Antibody Fv design against the DUF3240 domain-containing protein of Stenotrophomonas pictorum

Target sequence: MMPRVRLCLTFPRSLEATISDVLIAAPGLPGFTLISVEGHGGDFVNASTAERVRGRMDQRVLWMLVDQEKHQQVLALLRATVVSNLVHWWLEPVLDGGQLA

Starting Fv, numbered sequentially along each chain: VH: QVQLVESGGGVVQPGRSLRLSCAASGFEFKYFGMHWVRQAPGKGLEWVAVIDEEGDSTSYIESVKGRFTISRDNSKNTLYLQMNSLRVEDTAVYYCALGHPAFGPGVSNWGQGTLVTVSS VL: DVVMTQSPLSLAVTLGQPASISCRSTQSLLHSKGFSYLNWFQQRPGQSPRRLIYKASRRASGVPDRFSGSESGTDFTLKISRVEAEDVGLYYCMQGLQIPPTFGQGTKVEIK

Backbone model:
């Protein structure tokens, strides 16, 4: 039985289209969930004008439920397209899951 | 950072052979298709060949079929182009290029190129 | 093979002014997933090509927002809103829907 994990990423709004384009277009990847969030306590060097006025960062959280070994492929595809120290990722173990129906 | 570094170019006489190499680094080579694209001096870009991630499927531009062989060694992160029976019209800068599976059969990242000159 | 035709083949532009390059495909480049496999590359003098635009209108990472791409049917356009000195070079469109991938002839952009 292949252990499954939740691959999670956080990144600024400006990278949403690029990251989504890779994950949607790549063959054989499962779907992902994307959440708009506010980043707090960070450095505003890369912030938009609106973010500087509000004092908080428009961020995204993305997660994908994948077999543990497949997460390396997902990261490889993203790394070849996105070069940024503003993209953070981690894995979360998944104890159980499935479709309700 | 995707890095692609070509080598093996040089000056050769028609009918001779050359083997080009492309060293890949900064990404996991085995997940990507790879291409060769050439540019004759003062001319536009011309696609030459592609190889899939595992090396199982290849395709070539018609003018090089039977003469050129694309291959890869995923353990060495290296792409190759064996060029046999070279002709004057094969004179070009040869670029190694990344084929990202999310974007179809096109190319995304390029090496610096290596010059092949075929002349008497 | 899909033929890509660029116009103009040469373009002289005043610094700070807009520039526009056209590319026409002999076939639709629309993928069944709803995006077009059309790329724009920039080749500065003495350098290898770099990708500017993918999916006809998406800027590649690190590309300034003065570059934009658009499409109408089989016609594709690259625009530079305000040309800078570093924009001098060759620009190529490329279709990546079918093997072989094919390039336009290239457009040389120069500063007047």
């Amino acid at each position: 039985m292949m252990p499954r994990v939740r691959l999670c990423l956080t990144f600024p709004r400006s990278l949403e289209a690029t990251i989504s384009d890779v994950l949607i277009a790549a063959p054989g990847l499962p779907g992902f969930t994307l959440i708009s969030v506010e980043g707090h306590g960070g450095d505003f060097v890369n912030a938009s004008t609106a973010e500087r006025v509000r004092g908080r960062m428009d961020q995204r959280v993305l997660w994908m439920l994948v077999d543990q070994e497949k997460h390396q492929q997902v990261l490889a595809l993203l790394r070849a397209t996105v070069v940024s120290n503003l993209v953070h990722w981690w894995l979360e173990p998944v104890l159980d899951g499935g479709q309700l129906a | 950072q995707v890095q692609l570094v070509e080598s093996g170019g040089g000056v050769v006489q028609p009918g001779r052979s050359l083997r080009l190499s492309c060293a890949a680094s900064g990404f996991e080579f085995k997940y990507f298709g790879m291409h060769w694209v050439r540019q004759a001096p003062g001319k536009g870009l011309e696609w030459v060949a592609v190889i899939d991630e595992e090396g199982d499927s290849t395709s070539y531009i018609e003018s090089v079929k039977g003469r050129f062989t694309i291959s890869r060694d995923n353990s060495k992160n290296t792409l190759y182009l064996q060029m046999n029976s070279l002709r004057v019209e094969d004179t070009a800068v040869y670029y190694c290029a990344l084929g990202h599976p999310a974007f179809g059969p096109g190319v995304s990242n390029w090496g610096q190129g290596t010059l092949v000159t075929v002349s008497s | 093979d899909v033929v890509m035709t660029q116009s103009p083949l040469s373009l002289a532009v005043t610094l700070g002014q807009p520039a526009s390059i056209s590319c026409r495909s002999t076939q639709s480049l629309l993928h069944s997933k709803g995006f077009s496999y059309l790329n724009w590359f920039q080749q500065r003098p003495g350098q290898s090509p770099r990708r500017l635009i993918y999916k006809a209108s998406r800027r590649a990472s690190g590309v300034p927002d003065r570059f934009s791409g658009s499409e109408s049917g089989t016609d594709f356009t690259l625009k530079i809103s305000r040309v800078e000195a570093e924009d001098v070079g060759l620009y190529y469109c490329m279709q990546g829907l079918q093997i072989p991938p094919t390039f336009g002839q290239g457009t040389k952009v120069e500063i007047k």

All structures and effects described here are a model's predictions, plausible but untested by experiment.

1. VH Phe32Tyr and VH Leu98Phe were combined. Phe32, in CDR-H1, lay against target Ala76, Leu77 and Ala80, while Leu98 made no stable contact. The mutant ranked lower than the starting sequence and could not be placed reliably. A hydroxyl may suit that nonpolar patch poorly, though either substitution could have been responsible.

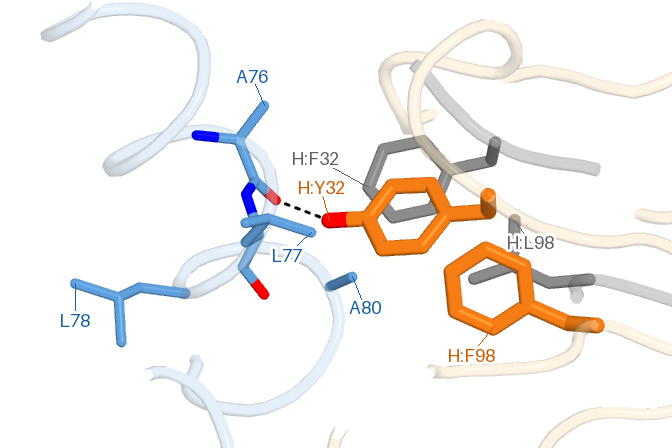
VH Phe32Tyr and Leu98Phe near target Ala76, Leu77 and Ala80, with old side chains gray, new ones orange and target residues blue. Only one of the repeated predictions is pictured each time, with dashes for its possible hydrogen bonds; the text follows the consensus of the predictions, so the two can differ.

2. VH Phe32Glu replaced the same ring, alongside VH Phe103Leu at a CDR-H3 position without lasting contact. The pair was predicted to be deleterious. No dependable pose emerged, possibly because burying a carboxylate against alanine and leucine is costly.

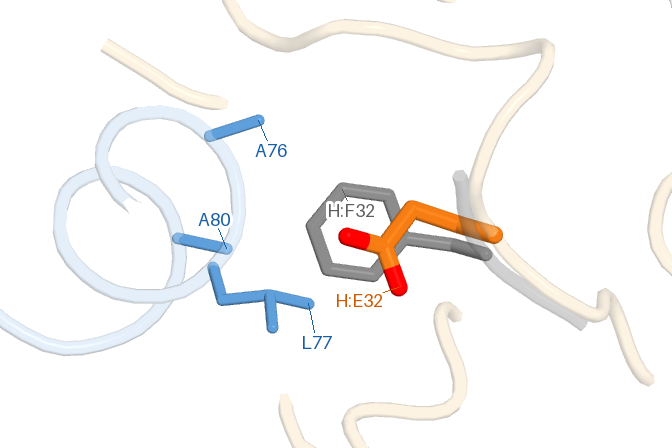
VH Phe32Glu, overlaid on the parent's pose, with target Ala76, Leu77 and Ala80.

3. VH Ala102Leu enlarged a CDR-H3 residue that touched target Val22. This mutant was a better predicted binder and became the parent sequence. Leucine reached target Asp21 as well, probably filling space that alanine left empty. VH Pro101 gained contact with target Ala26, and VH His100 exchanged its hydrogen bond to target Thr81 for packing.

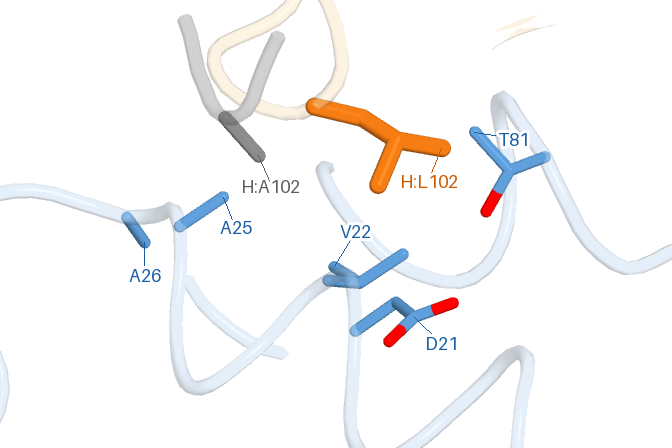
VH Ala102Leu with target Asp21, Val22, Ala25 and Thr81.

4. VH Pro105Val and VL Ile99Leu altered CDR-H3 and CDR-L3 residues with no persistent target contact. The mutant was superior by the score, and both substitutions were kept. Neither new side chain engaged the target, so the contacts did not explain the gain.

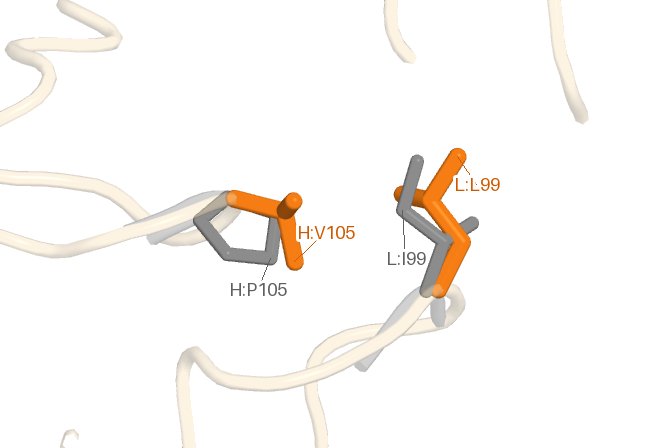
VH Pro105Val and VL Ile99Leu, with no target residue close enough to show.

5. VL Ala60Leu in CDR-L2 accompanied VL Pro101Val in CDR-L3; neither old residue held the target. The mutant ranked higher and became the parent sequence. The new residues also stayed clear, but VL Phe35 gained packing on target Asp21 and Ala25, while VL Lys55 lost its packing on Asp21. Any benefit was presumably indirect.

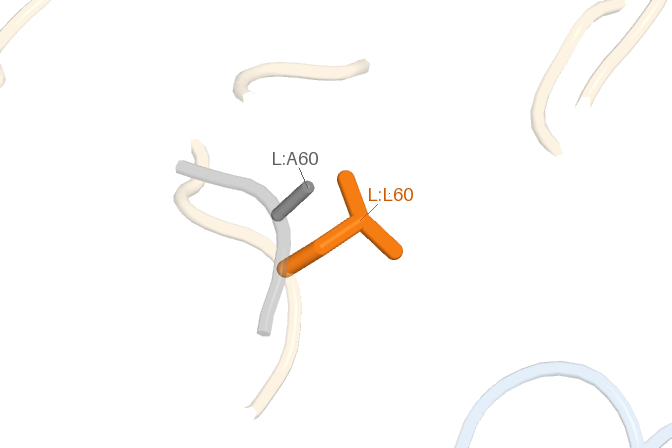
VL Ala60Leu, with no target residue within drawing range.

6. VH His100Tyr was paired with VL Lys33Tyr. His100 rested on target Val22 and Thr81 and hydrogen-bonded to the Leu77 backbone; Lys33, in CDR-L1, bonded to the backbone of target Ile24 and Ala25. The combination was predicted to be strongly deleterious, and its pose was uncertain. The bulkier tyrosines may have been unable to reproduce those backbone bonds.

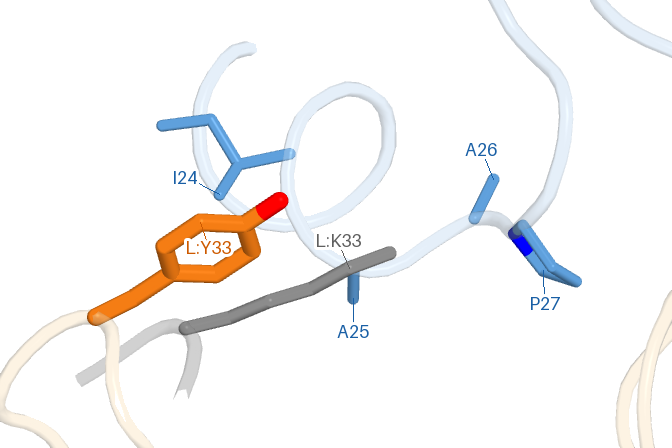
VL Lys33Tyr, overlaid on the parent's pose, with target Ile24, Ala25, Ala26 and Pro27.

7. VH Leu102Phe changed a side chain that now sat against target Asp21, Val22 and Thr81. The mutant ranked far below the parent sequence, without a reliable pose. Since leucine had improved on alanine, the site probably had room for a medium aliphatic group but not a rigid ring.

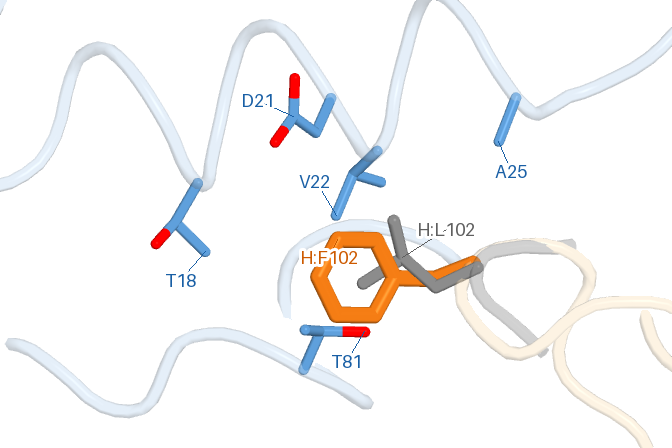
VH Leu102Phe with target Asp21, Val22 and Thr81.

8. VH Phe32Met and VH Leu102Tyr replaced the residues covering target Ala76, Leu77 and Ala80, and target Asp21, Val22 and Thr81, respectively. The result was a much poorer predicted binder that the model could not position with confidence. This agreed with a size limit at VH 102, although methionine may have contributed.

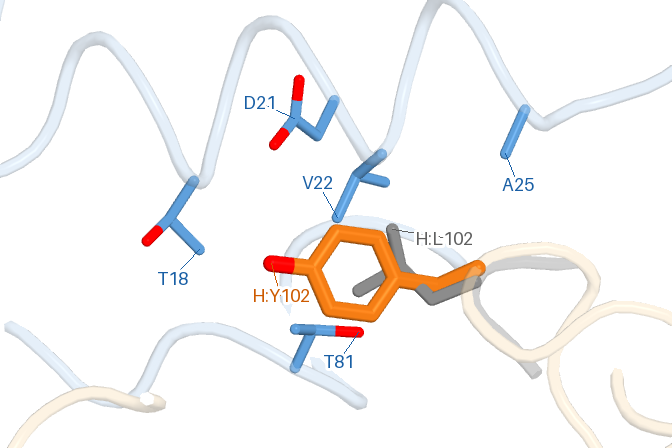
VH Leu102Tyr with target Thr18, Asp21, Val22 and Thr81.

9. VH Asn109Pro and VL Ser61Asn changed residues that only grazed target Ala80 and Thr81, respectively. The mutant was markedly inferior by the score. Pro109 made no stable contact, and Asn61 brushed target Leu15 and Thr18. VH His100 gained packing on target Leu77, but VH Leu102 lost Thr81, VL Phe35 lost Asp21, and VL Lys33 lost its bond to Ile24. Proline may have distorted the base of CDR-H3.

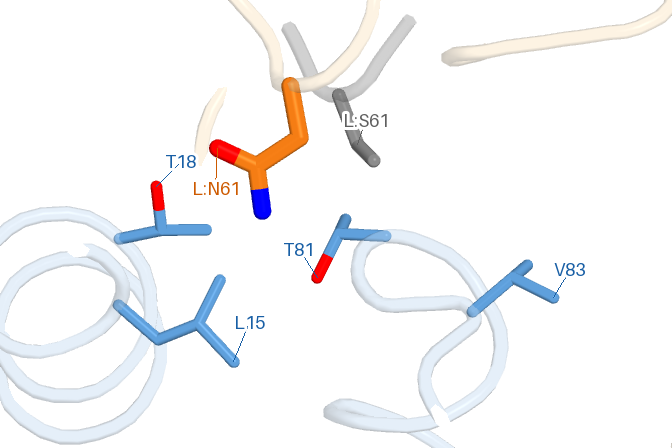
VL Ser61Asn with target Leu15, Thr18, Thr81 and Val83.

10. VL Tyr54Ser shortened a framework residue that both packed against and hydrogen-bonded to target Asp21. The substitution was predicted to be deleterious. Serine, apparently too short, made no lasting contact. VL Lys55 regained packing on Asp21, but VL Phe35 lost target Asp21 and Ala25, and VH Leu102 lost target Thr81.

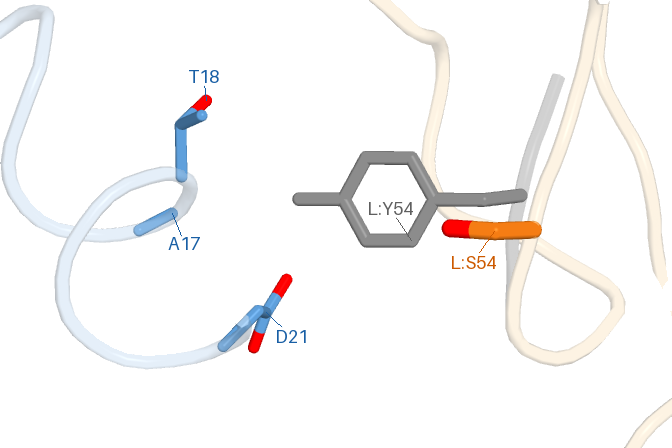
VL Tyr54Ser with target Ala17, Thr18 and Asp21.

11. VH Glu28Leu, at a CDR-H1 position skimming target Ala76, was combined with VL Tyr54Phe at the contact with target Asp21. The mutant ranked lower. Leu28 packed on Ala76 and Phe54 still lay against Asp21, but the hydrogen bond was gone, as were the target contacts of VL Phe35. The tyrosine hydroxyl therefore seemed useful.

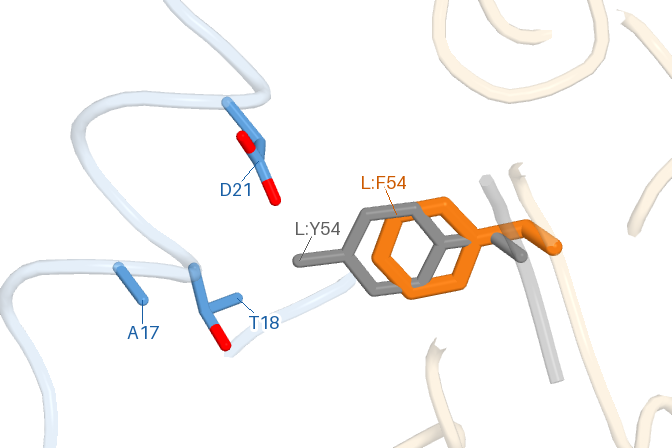
VL Tyr54Phe with target Ala17, Thr18 and Asp21.

12. VH Tyr31His came with VH Leu102Ile. Tyr31, in CDR-H1, hydrogen-bonded to target Gln72 and lay along Gln72, Gln73 and Ala76; Leu102 touched target Asp21, Val22 and Thr81. The mutant was a poorer predicted binder. His31 no longer reached Gln72, and Ile102 missed Thr81. Histidine's shorter reach, isoleucine's earlier branching, or both may have loosened the fit.

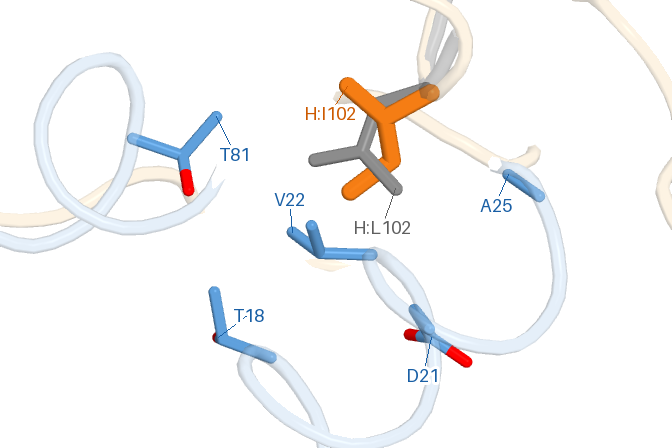
VH Leu102Ile with target Asp21, Val22 and Thr81.

13. VH Tyr31Gly removed the side chain on target Gln72, Gln73 and Ala76, while VL Phe35Ile replaced a CDR-L1 ring covering target Asp21, Ile24 and Ala25. This mutant was inferior by the score. Gly31 held no contact and Ile35 kept only Ala25, so reduced coverage of the helices was a plausible cause.

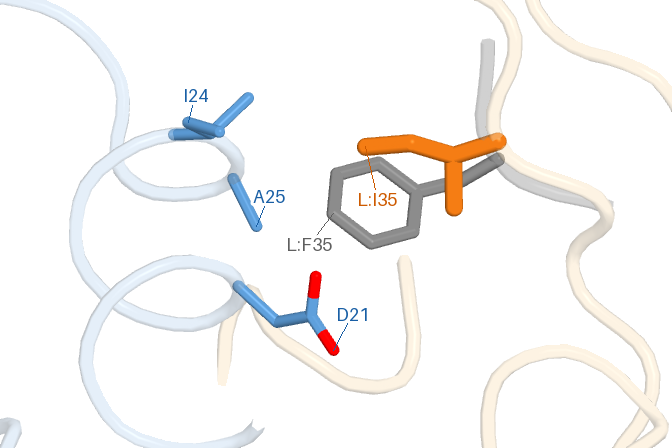
VL Phe35Ile with target Asp21, Ile24 and Ala25.

14. VL Tyr54Arg and VL Ser61Asp put charges where tyrosine had bonded to target Asp21 and serine had brushed target Thr81. The mutant ranked below the parent sequence. Arg54 packed on Asp21 and formed a salt bridge, VL Lys55 also packed there, and Asp61 grazed target Thr81 and Val82. However, VL Arg51 lost its bond to the target Ala80 backbone, and VL Phe35 lost Asp21 and Ile24. With VL Arg58 already nearby, more positive charge may have offered little.

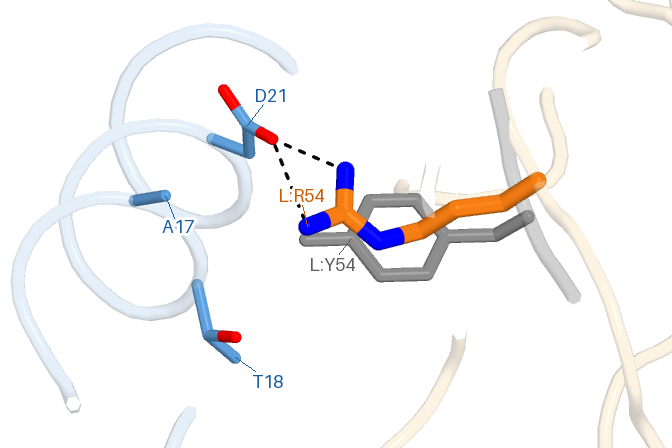
VL Tyr54Arg with target Ala17, Thr18 and Asp21.

15. VH Phe32Trp and VL Phe35Leu replaced the rings on target Ala76, Leu77 and Ala80, and on target Asp21, Ile24 and Ala25, respectively. The predicted effect was strongly deleterious. Trp32 kept the same partners, whereas Leu35 retained only Ala25. The contacts alone did not explain so large a drop; tryptophan may have fitted awkwardly.

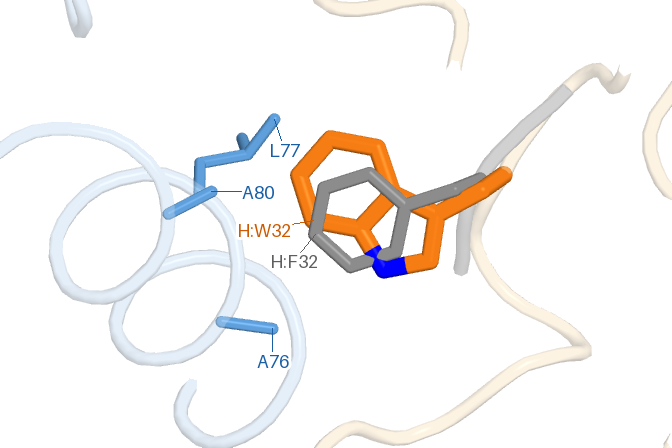
VH Phe32Trp with target Ala76, Leu77 and Ala80.

16. VL Tyr54Gln, at the contact with target Asp21, was joined by VL Ser61Thr at the fringe near target Thr81. The mutant was a poorer predicted binder. Gln54 kept the hydrogen bond but not the packing, Thr61 skimmed target Thr18, and VL Phe35 lost its contacts. Taken with mutant 11, this suggested that both ring and hydroxyl mattered at VL 54.

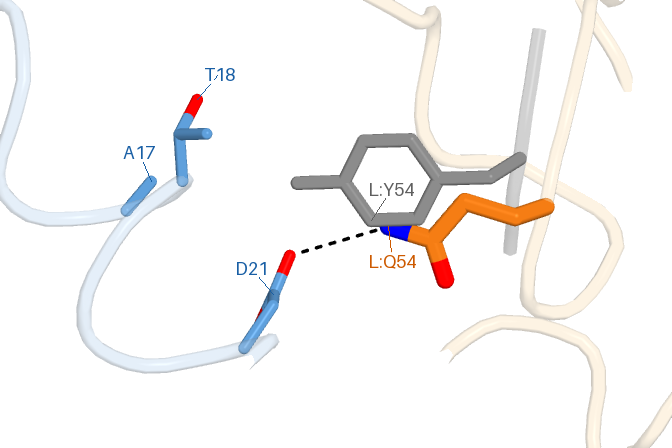
VL Tyr54Gln with target Ala17, Thr18 and Asp21.

17. VH Tyr31Asp and VL Tyr54Phe replaced the tyrosines hydrogen-bonded to target Gln72 and Asp21, respectively. The mutant ranked much lower and had no trustworthy pose. Losing both bonds may have been costly, and Asp31 could also have been repelled by nearby target Glu69.

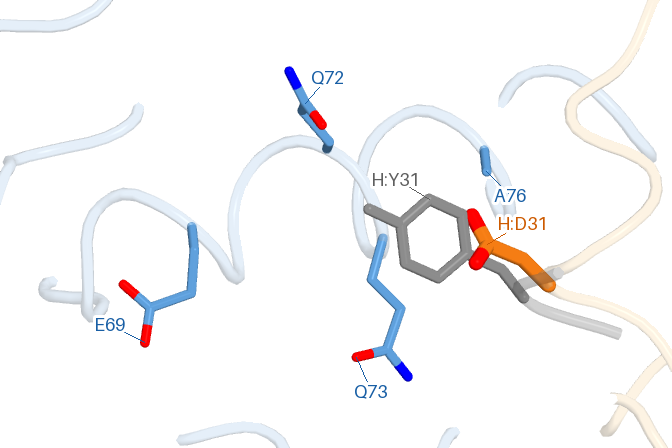
VH Tyr31Asp with target Glu69, Gln72, Gln73 and Ala76.

18. VH Phe29Ile and VH Asp52Asn changed CDR-H1 and CDR-H2 residues without stable target contact. The pair was predicted to be beneficial and was kept. Neither new residue engaged the target, and VL Phe35 lost its packing on target Asp21, Ile24 and Ala25. The contacts thus left the gain unexplained, but suggested that the Phe35 packing was dispensable.

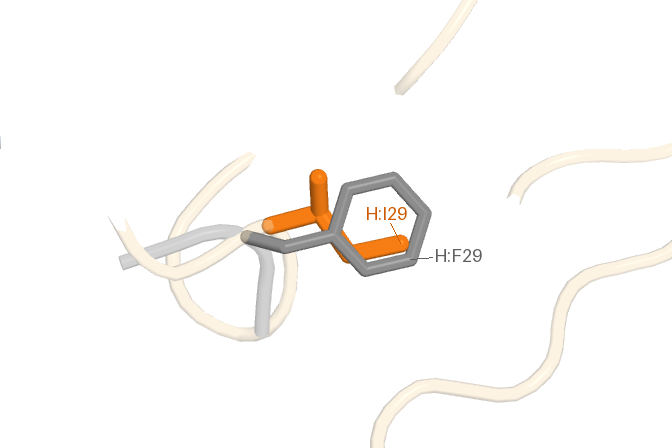
VH Phe29Ile, with no target residue near enough to show.

Mutant 18 was the best design overall, ranking far above the start, with a moderately confident predicted interface. It carried VH Phe29Ile, Asp52Asn, Ala102Leu and Pro105Val, and VL Ala60Leu, Ile99Leu and Pro101Val.

Final sequence: VH: QVQLVESGGGVVQPGRSLRLSCAASGFEIKYFGMHWVRQAPGKGLEWVAVINEEGDSTSYIESVKGRFTISRDNSKNTLYLQMNSLRVEDTAVYYCALGHPLFGVGVSNWGQGTLVTVSS VL: DVVMTQSPLSLAVTLGQPASISCRSTQSLLHSKGFSYLNWFQQRPGQSPRRLIYKASRRLSGVPDRFSGSESGTDFTLKISRVEAEDVGLYYCMQGLQLPVTFGQGTKVEIK

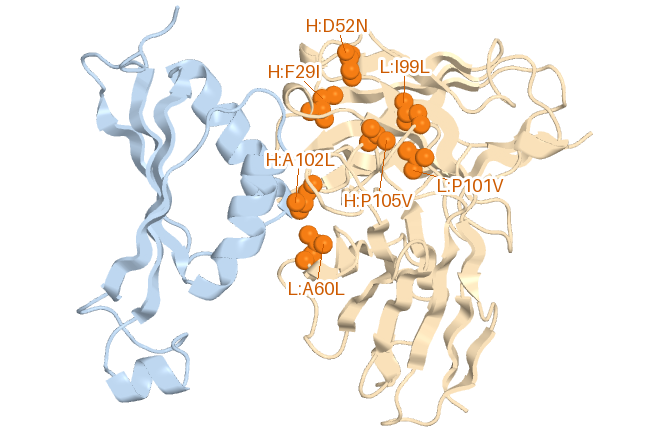
The final complex, with the target pale blue, the Fv pale orange and side chains that differ from the start as orange spheres.

The predictions favored a binder covering two largely nonpolar helical stretches of the target, around Asp21 to Ala25 and Gln72 to Thr81. CDR-H3 spanned them, with a medium aliphatic leucine at VH 102 against target Asp21, Val22 and Thr81, VH His100 bonded to the target Leu77 backbone, and VH Pro101 against target Ala25, Ala26, Pro27 and Leu77. Phenylalanine at VH 32 suited target Ala76, Leu77 and Ala80, and tyrosine at VH 31 had the reach for target Gln72, although these positions were only varied alongside others.

On the polar side, target Asp21 was best served by a ring with a hydrogen-bond donor, VL Tyr54, and a salt bridge from VL Arg58. VL Lys33 and Arg51 added bonds to the target backbone at Ile24 and Ala80.

The predictions disfavored aromatic rings at VH 102 and shortening VL Tyr54. Less certainly, they argued against other replacements at VL 54, smaller residues at VH 31, polar or bulkier ones at VH 32, tyrosines at VH 100 and VL 33, and proline at VH 109. They favored leaving the established contacts intact, filling the space beside target Val22, and exploring loop positions that do not touch the target, where the remaining gains arose.